The target is a PF07872 family protein from Peptostreptococcaceae.

Target sequence: MNKNIKARSIKFKYQTGVSATGKPKYSYNTIGNIDSAVSDEIIFGMVEVIAKVQQTPSADVEIAETTVLN

Starting binder sequence: MSEATRKNLIYVLTLLQRIYDAADKGDDEALAEIEQEIKNIEIPKDEESKRLTSKKKMLEYMEEIKNMPKKKLKKKKKEFRLFLKAIFGIN

A model of the two together, with the target as the first chain:
Amino acid sequence: MNKNIKARSIKFKYQTGVSATGKPKYSYNTIGNIDSAVSDEIIFGMVEVIAKVQQTPSADVEIAETTVLN
Amino acid sequence: MSEATRKNLIYVLTLLQRIYDAADKGDDEALAEIEQEIKNIEIPKDEESKRLTSKKKMLEYMEEIKNMPKKKLKKKKKEFRLFLKAIFGIN
């Protein structure tokens, strides 16, 4: 059984509000379907550029990976 | 992300690529044209597009690119072309 990366996505996390209990609420802008061959360096470079031009500063940036066991 | 948001993001990133290219060539006429295109962007009204695009920050970053040392500018130009091709399939 092999673990293979099917796809990666870049998720820009934005705080959109506060819940009734005072906890932050978040929403995401997602750039998906990134080829598994794309290096982390390329992804980090794109994140840096988007941060330069985006209106709302993201609270965090996450990389999500989808893997397949076969 | 919606198709409108994705198209807007691609357009914004393509403008940045053209800025890198024009700055590397010292093409002040192209830079002036791109500045006007930035000012005229019609940002889609959905919340995703609004978060992703600031005309003010694009113009500020354009000034940053125009003032980059030549070595850094050539490196950024090359890297950014790779980003567009690798992530969005744009040549």
């Amino acid at each position: 059984m092999n673990k293979n990366i099917k796809a990666r996505s870049i998720k820009f996390k934005y705080q959109t509000g506060v819940s009734a209990t005072g906890k932050p609420k978040y929403s995401y802008n997602t750039i998906g379907n990134i080829d598994s061959a794309v290096s982390d360096e390329i992804i980090f470079g794109m994140v840096e550029v988007i941060a330069k031009v985006q209106q709302t500063p993201s609270a965090d940036v996450e990389i999500a990976e989808t893997t397949v066991l076969n | 992300m919606s198709e409108a948001t994705r198209k807007n993001l691609i357009y914004v990133l393509t403008l940045l690529q053209r800025i890198y290219d024009a700055a590397d060539k010292g093409d002040d006429e192209a830079l002036a044209e791109i500045e006007q295109e930035i000012k005229n962007i019609e940002i889609p009204k959905d919340e995703e597009s609004k978060r992703l695009t600031s005309k003010k920050k694009m113009l500020e970053y354009m000034e940053e690119i125009k003032n980059m040392p030549k070595k850094k500018l050539k490196k950024k130009k090359k890297e950014f072309r790779l980003f567009l091709k690798a992530i969005f399939g744009i040549n």

All structures and outcomes described here are computed by a model, and none has been tested experimentally.

The first trial changes alanine 86 to phenylalanine in the binder's fifth helix, which is predicted to be tolerated. Ala86 rests against the target's Val38, and the ring keeps that contact while also reaching Asp35. Nearby, however, the binder's Phe83, Ile87 and Phe88 each give up some packing, which may offset the added surface. The starting design remains the reference, the best design so far.

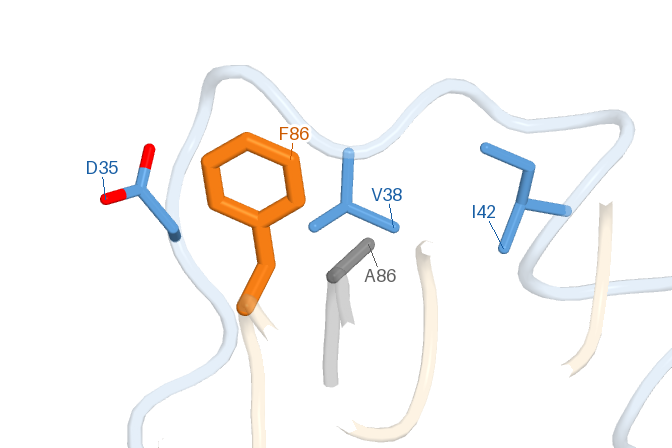
Alanine 86 to phenylalanine beside target Asp35, Val38 and Ile42, with the old side chain in gray, the new one in orange and target residues in blue. Each close-up shows one of several predicted models, with close polar atoms joined by dashes; only those that persist from model to model count as bonds in the text.

Changing lysine 57 to valine in the fourth helix gives a predicted loss. The lysine lies against the target's Val53 and hydrogen bonds to the backbone of its Gln54, whereas valine meets only the target's Lys52. The binder's Glu48 and Arg51 also lose hydrogen bonds. A short, branched side chain probably lacks the reach and polar tip that suit this spot.

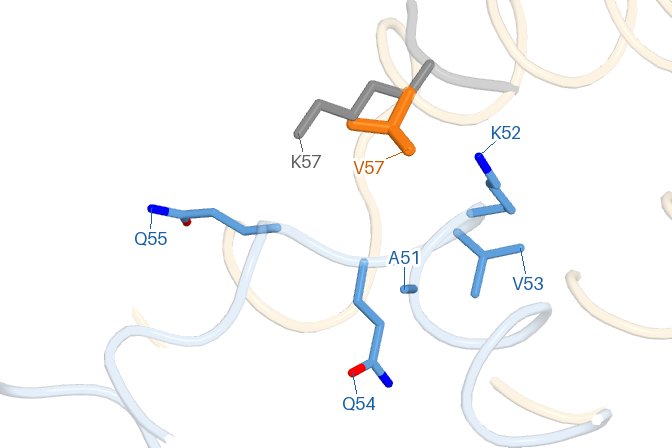
Lysine 57 to valine, with target residues Ala51 through Gln55.

Serine 54 to proline, in the loop before that helix, is predicted to be tolerated. Serine hydrogen bonds to the target's Gln55 and, backbone to backbone, to Val53. Proline cannot donate a hydrogen bond and instead sits against Val53 and Gln54. Its packing and rigidity may make up for the missing bonds, but the reference stays as it is.

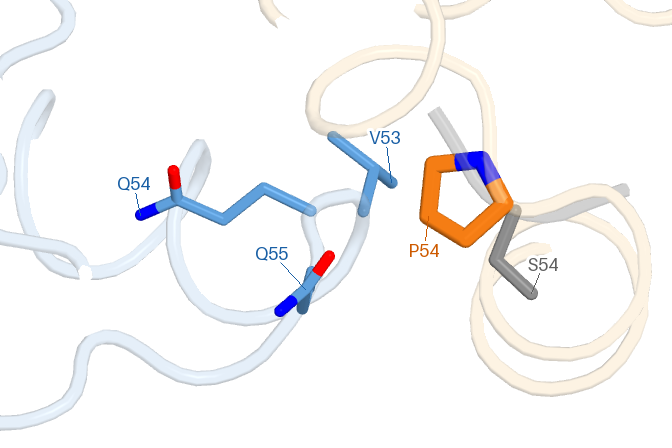
Serine 54 to proline, with target Val53, Gln54 and Gln55.

In the same loop, threonine 53 to leucine is predicted to be advantageous. Both residues only graze the target's Val53, Gln54 and Gln55, so their own contacts do not explain the gain. Elsewhere, the binder's Met1 meets target Asn29 and its Val12 meets target Val53, while its Lys57 loses the bond to Gln54. The loop may simply settle differently. This design becomes the reference.

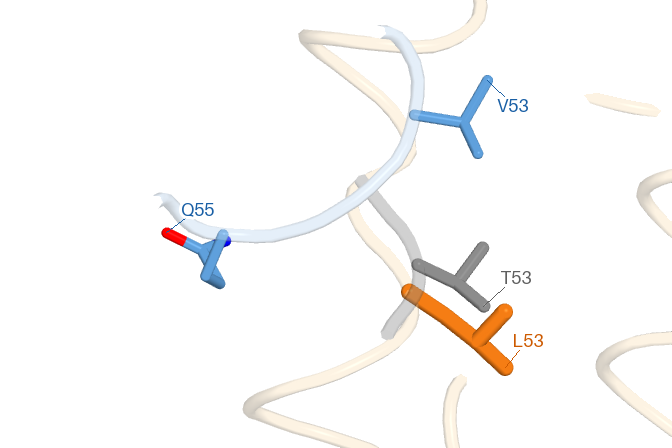
Threonine 53 to leucine, with target Val53 and Gln55.

The next trial, methionine 58 to alanine in the fourth helix, is predicted to be damaging. Methionine covers the target's Val53, which alanine hardly reaches. The binder's Leu13 and Leu16 find new contacts, but its Val12 also comes away from Val53. That hydrophobic target residue seems to need a sizeable nonpolar partner.

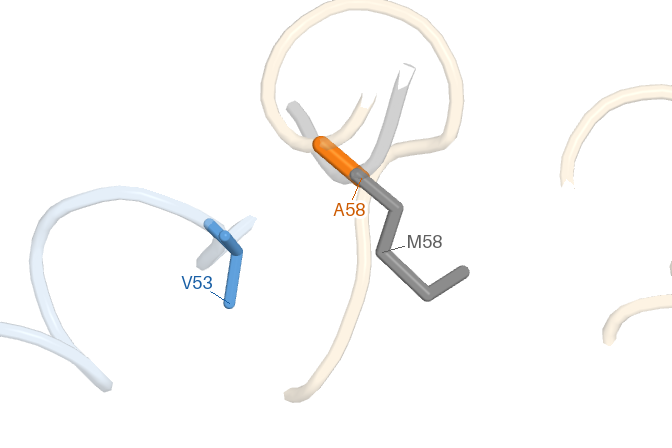
Methionine 58 to alanine, with target Val53.

Leucine 53 to glutamine makes no appreciable predicted difference, and leucine is kept. Glutamine skims the same target residues, and the binder's Lys57 regains its bond to the Gln54 backbone. Since a polar residue does about as well, leucine's advantage is unlikely to come from hydrophobicity. Both lack threonine's branch next to the backbone, which might matter to the loop's shape.

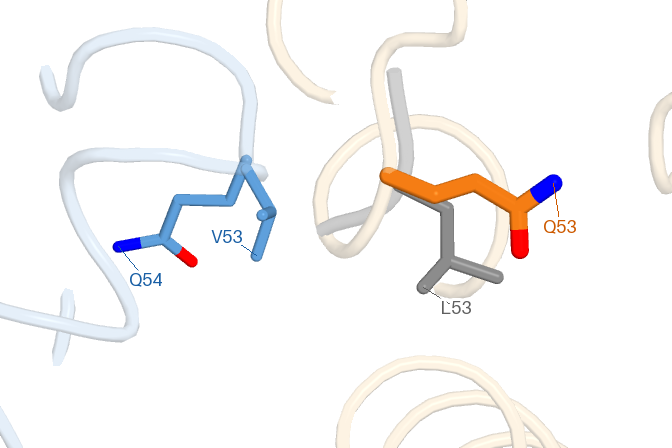
Leucine 53 to glutamine, with target Val53 and Gln54.

Phenylalanine 83 to tyrosine, in the fifth helix, brings a predicted gain. The phenylalanine lies along a target helix, over Ile42, Gly45 and Met46, where glycine's lack of a side chain leaves room for a ring. Tyrosine keeps these contacts and extends to Val49, while the binder's Leu84 joins in against Met46. No hydrogen bond to the target appears for the hydroxyl, so fuller packing is the likelier cause. Tyr83 joins Leu53 in the reference.

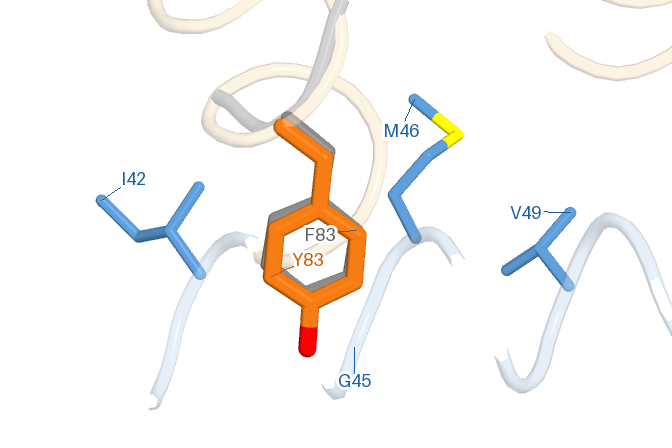
Phenylalanine 83 to tyrosine, with target Ile42, Gly45, Met46 and Val49.

At the binder's N-terminus, methionine 1 to tyrosine is predicted to be damaging. Both side chains lie against Asn29, Thr30 and Ile31 on a target strand, so the contacts offer no clear explanation. A rigid ring may follow the strand less comfortably than flexible methionine does.

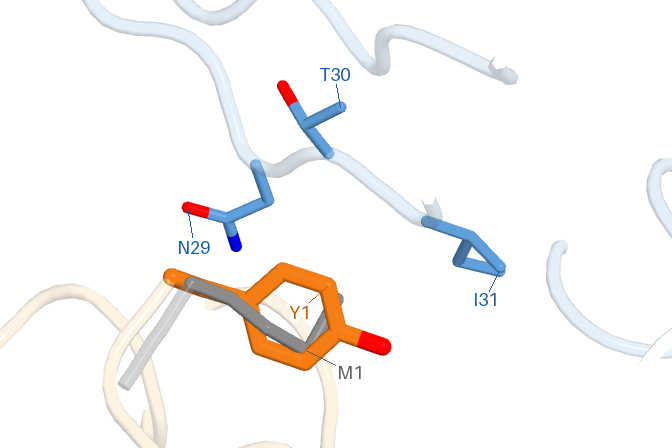
Methionine 1 to tyrosine, with target Asn29, Thr30 and Ile31.

Alanine 86 to glutamate is predicted to be tolerated and leaves the reference unchanged. Alanine now touches both Val38 and Ile42 of the target, and glutamate does the same, although the binder's Leu84 loses contact with Met46. The position probably lies at the rim of the interface, where a charged tip can stay in water.

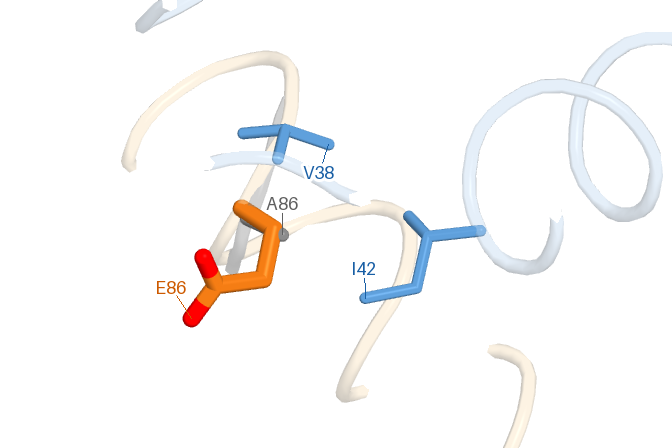
Alanine 86 to glutamate, with target Val38 and Ile42.

A predicted loss follows from changing phenylalanine 80 to isoleucine in the fifth helix. The ring presses against the target's Met46 and Val49, while isoleucine only brushes Val49. The binder's first helix picks up contacts, but its Leu16 leaves target Val53 and its Arg51 leaves target Thr56. Hydrophobicity alone seems insufficient here without the ring's reach and breadth.

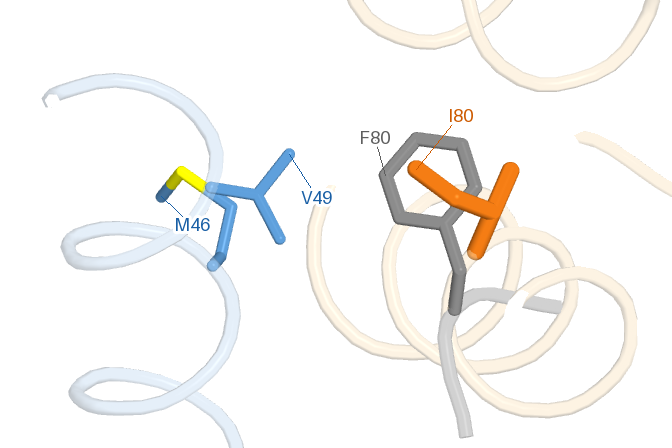
Phenylalanine 80 to isoleucine, with target Met46 and Val49.

Proline 69 to serine, in the loop before the fifth helix, is predicted to be neutral. Neither residue makes lasting contact with the target, and the loop apparently manages without proline's stiffness. The change is not carried forward.

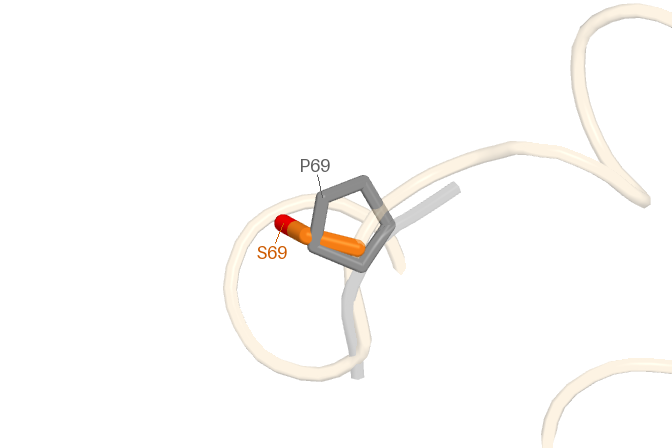
Proline 69 to serine, with no target residue close enough to be drawn.

Lysine 72 to glutamate, in the fifth helix, is predicted to be tolerated and is not adopted. Neither side chain engages the target consistently, which probably explains why even reversing the charge matters so little.

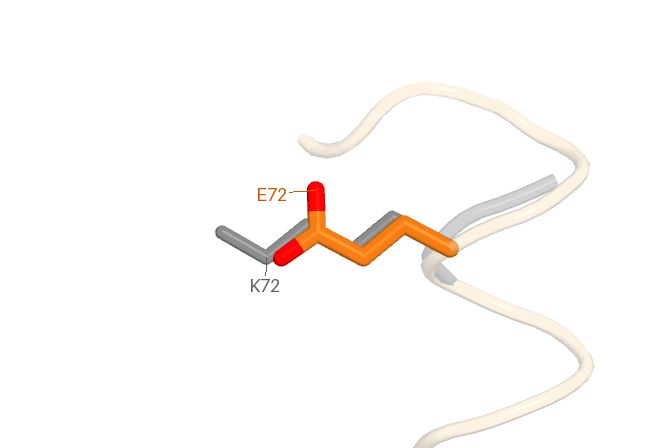
Lysine 72 to glutamate, with no target residue near enough to show.

Changing methionine 1 to phenylalanine yields a predicted loss. As with tyrosine, the ring meets the target's Asn29, Thr30 and Ile31 just as methionine does, so the contacts again leave the result unexplained. The two trials together suggest that the difficulty lies in the ring's shape or bulk rather than in tyrosine's hydroxyl.

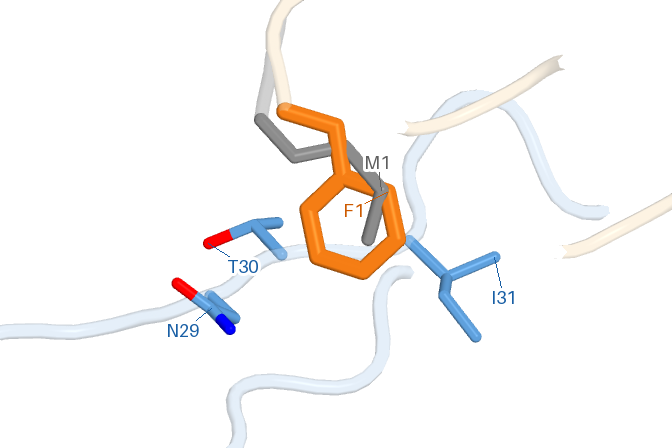
Methionine 1 to phenylalanine, with target Asn29, Thr30 and Ile31.

Threonine 5 to alanine, in the first helix, is predicted to be advantageous. Neither residue is in steady contact with the target, so the effect appears indirect. The binder's Met1 gains a backbone hydrogen bond with target Thr30, its Glu48 settles against Asn29, and its Arg51 bonds to Ser27. In exchange, the binder's Leu13 and Leu16 lose packing, and Arg51 gives up its backbone bond with Thr56. Alanine is smaller and favors helices more than threonine, and may let this end sit better against the target strand. The reference now carries Ala5, Leu53 and Tyr83.

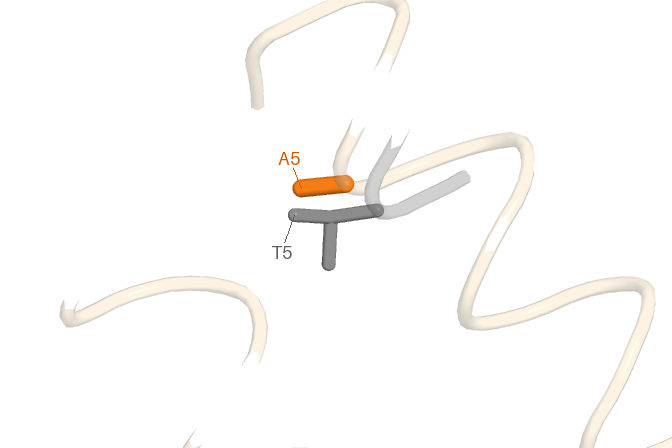
Threonine 5 to alanine, with no target residue close enough to be drawn.

In the third helix, arginine 51 to phenylalanine is predicted to be damaging. Arginine lies against the target's Tyr14 and Asn29, hydrogen bonds to Ser27 and Asn29, and pairs its backbone with that of Gln55. Phenylalanine keeps the packing and adds target Phe12, but makes none of those bonds. The binder's Met1, Glu48 and Leu53 lose hydrogen bonds too. Extra nonpolar contact seems a poor trade for this polar network.

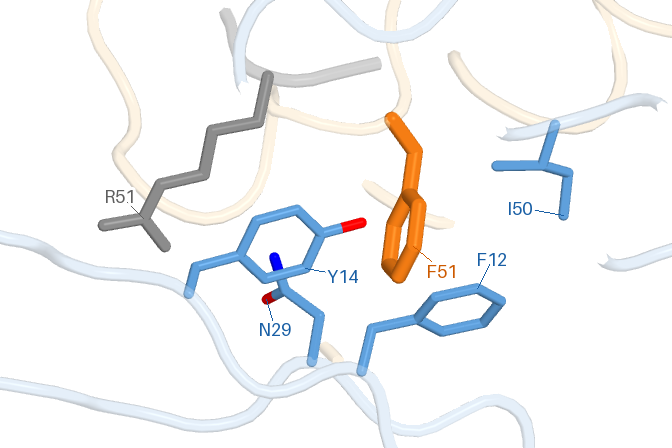
Arginine 51 to phenylalanine, with the old binder laid onto the new pose and target Phe12, Tyr14, Asn29 and Ile50 drawn.

Arginine 51 to tryptophan results in a predicted loss. The indole touches the target's Phe12, Tyr14, Asn29 and Thr56, and the residue keeps the backbone bond with Gln55 while adding bonds to Thr56. Yet the bonds to Ser27 and Asn29 disappear, as does the one between binder Met1 and target Thr30. Both aromatic replacements share these losses, which suggests that hydrogen bonding to this strand is worth more than a larger ring.

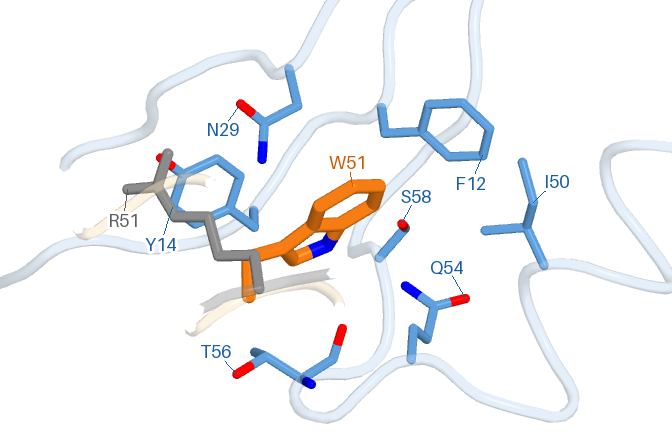
Arginine 51 to tryptophan, with target Phe12, Tyr14, Asn29, Ile50, Gln54, Thr56 and Ser58.

Alanine 86 to glutamine has little predicted effect, so alanine stays. Glutamine retains the contacts with the target's Val38 and Ile42. The binder's Leu13 returns to Met46, while its Met1 loses the backbone bond to Thr30. Small, aromatic, acidic and neutral polar residues all fare similarly here, as expected of a partly exposed position.

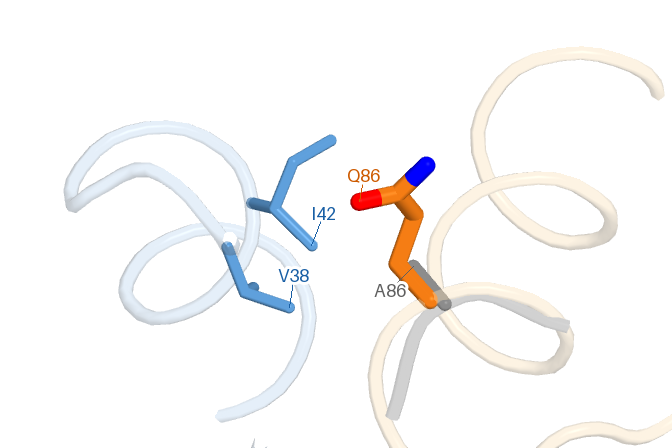
Alanine 86 to glutamine, with target Val38 and Ile42.

Isoleucine 87 to leucine, in the fifth helix, is predicted to be tolerated and does not replace the reference. Both isomers nestle against the target's Ile34, Ile42 and Met46. The binder's Leu13 gains contact with Met46 as its Tyr83 loses Val49. This hydrophobic patch appears to accept either branching pattern.

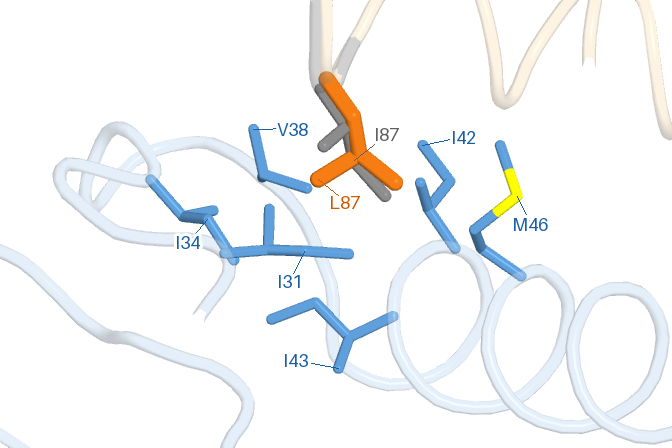
Isoleucine 87 to leucine, with target Ile31, Ile34, Val38, Ile42, Ile43 and Met46.

The best design overall combines threonine 53 to leucine, phenylalanine 83 to tyrosine and threonine 5 to alanine. It represents a large predicted gain over the starting design, and its interface is modelled with confidence.

Final binder sequence: MSEAARKNLIYVLTLLQRIYDAADKGDDEALAEIEQEIKNIEIPKDEESKRLLSKKKMLEYMEEIKNMPKKKLKKKKKEFRLYLKAIFGIN

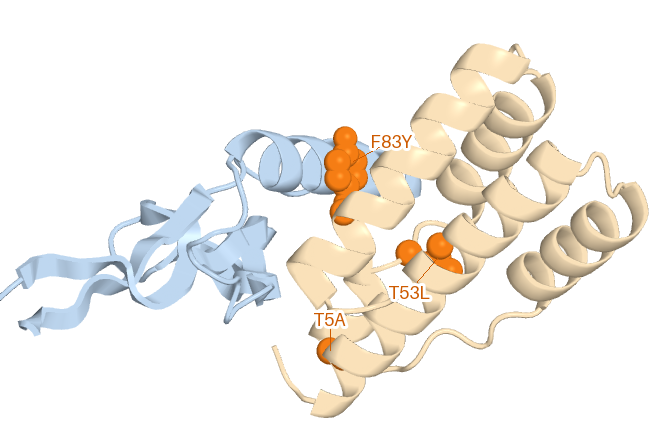
The final complex, with the target in pale blue, the binder in pale orange and the side chains that differ from the start as orange spheres.

For this target, the predictions favor broad hydrophobic cover of the helix running from Ile42 to Val53. On the binder, that means an aromatic ring at position 80, tyrosine at 83, isoleucine or leucine at 87, and a long nonpolar residue such as methionine at 58. The binder's Leu9, Leu82, Leu84 and Phe88 extend this surface, and its Tyr61 and Glu64 meet the target's Lys52 through packing and a salt bridge, although none of these was varied.

Beside that surface, the predictions favor long, flexible side chains and hydrogen bonds. The binder's Arg51 engages target Ser27 and Asn29, its Lys57 reaches the target backbone at Ala51 and Gln54, and its Met1 lies along the strand at Thr30. Alanine at binder position 5 and leucine or glutamine at 53 are preferred to threonine, probably for indirect reasons, while positions 54, 69, 72 and 86 accept the substitutions tried. The changes predicted to be worth avoiding are aromatic rings at binder positions 1 and 51, and shorter side chains at 57, 58 and 80.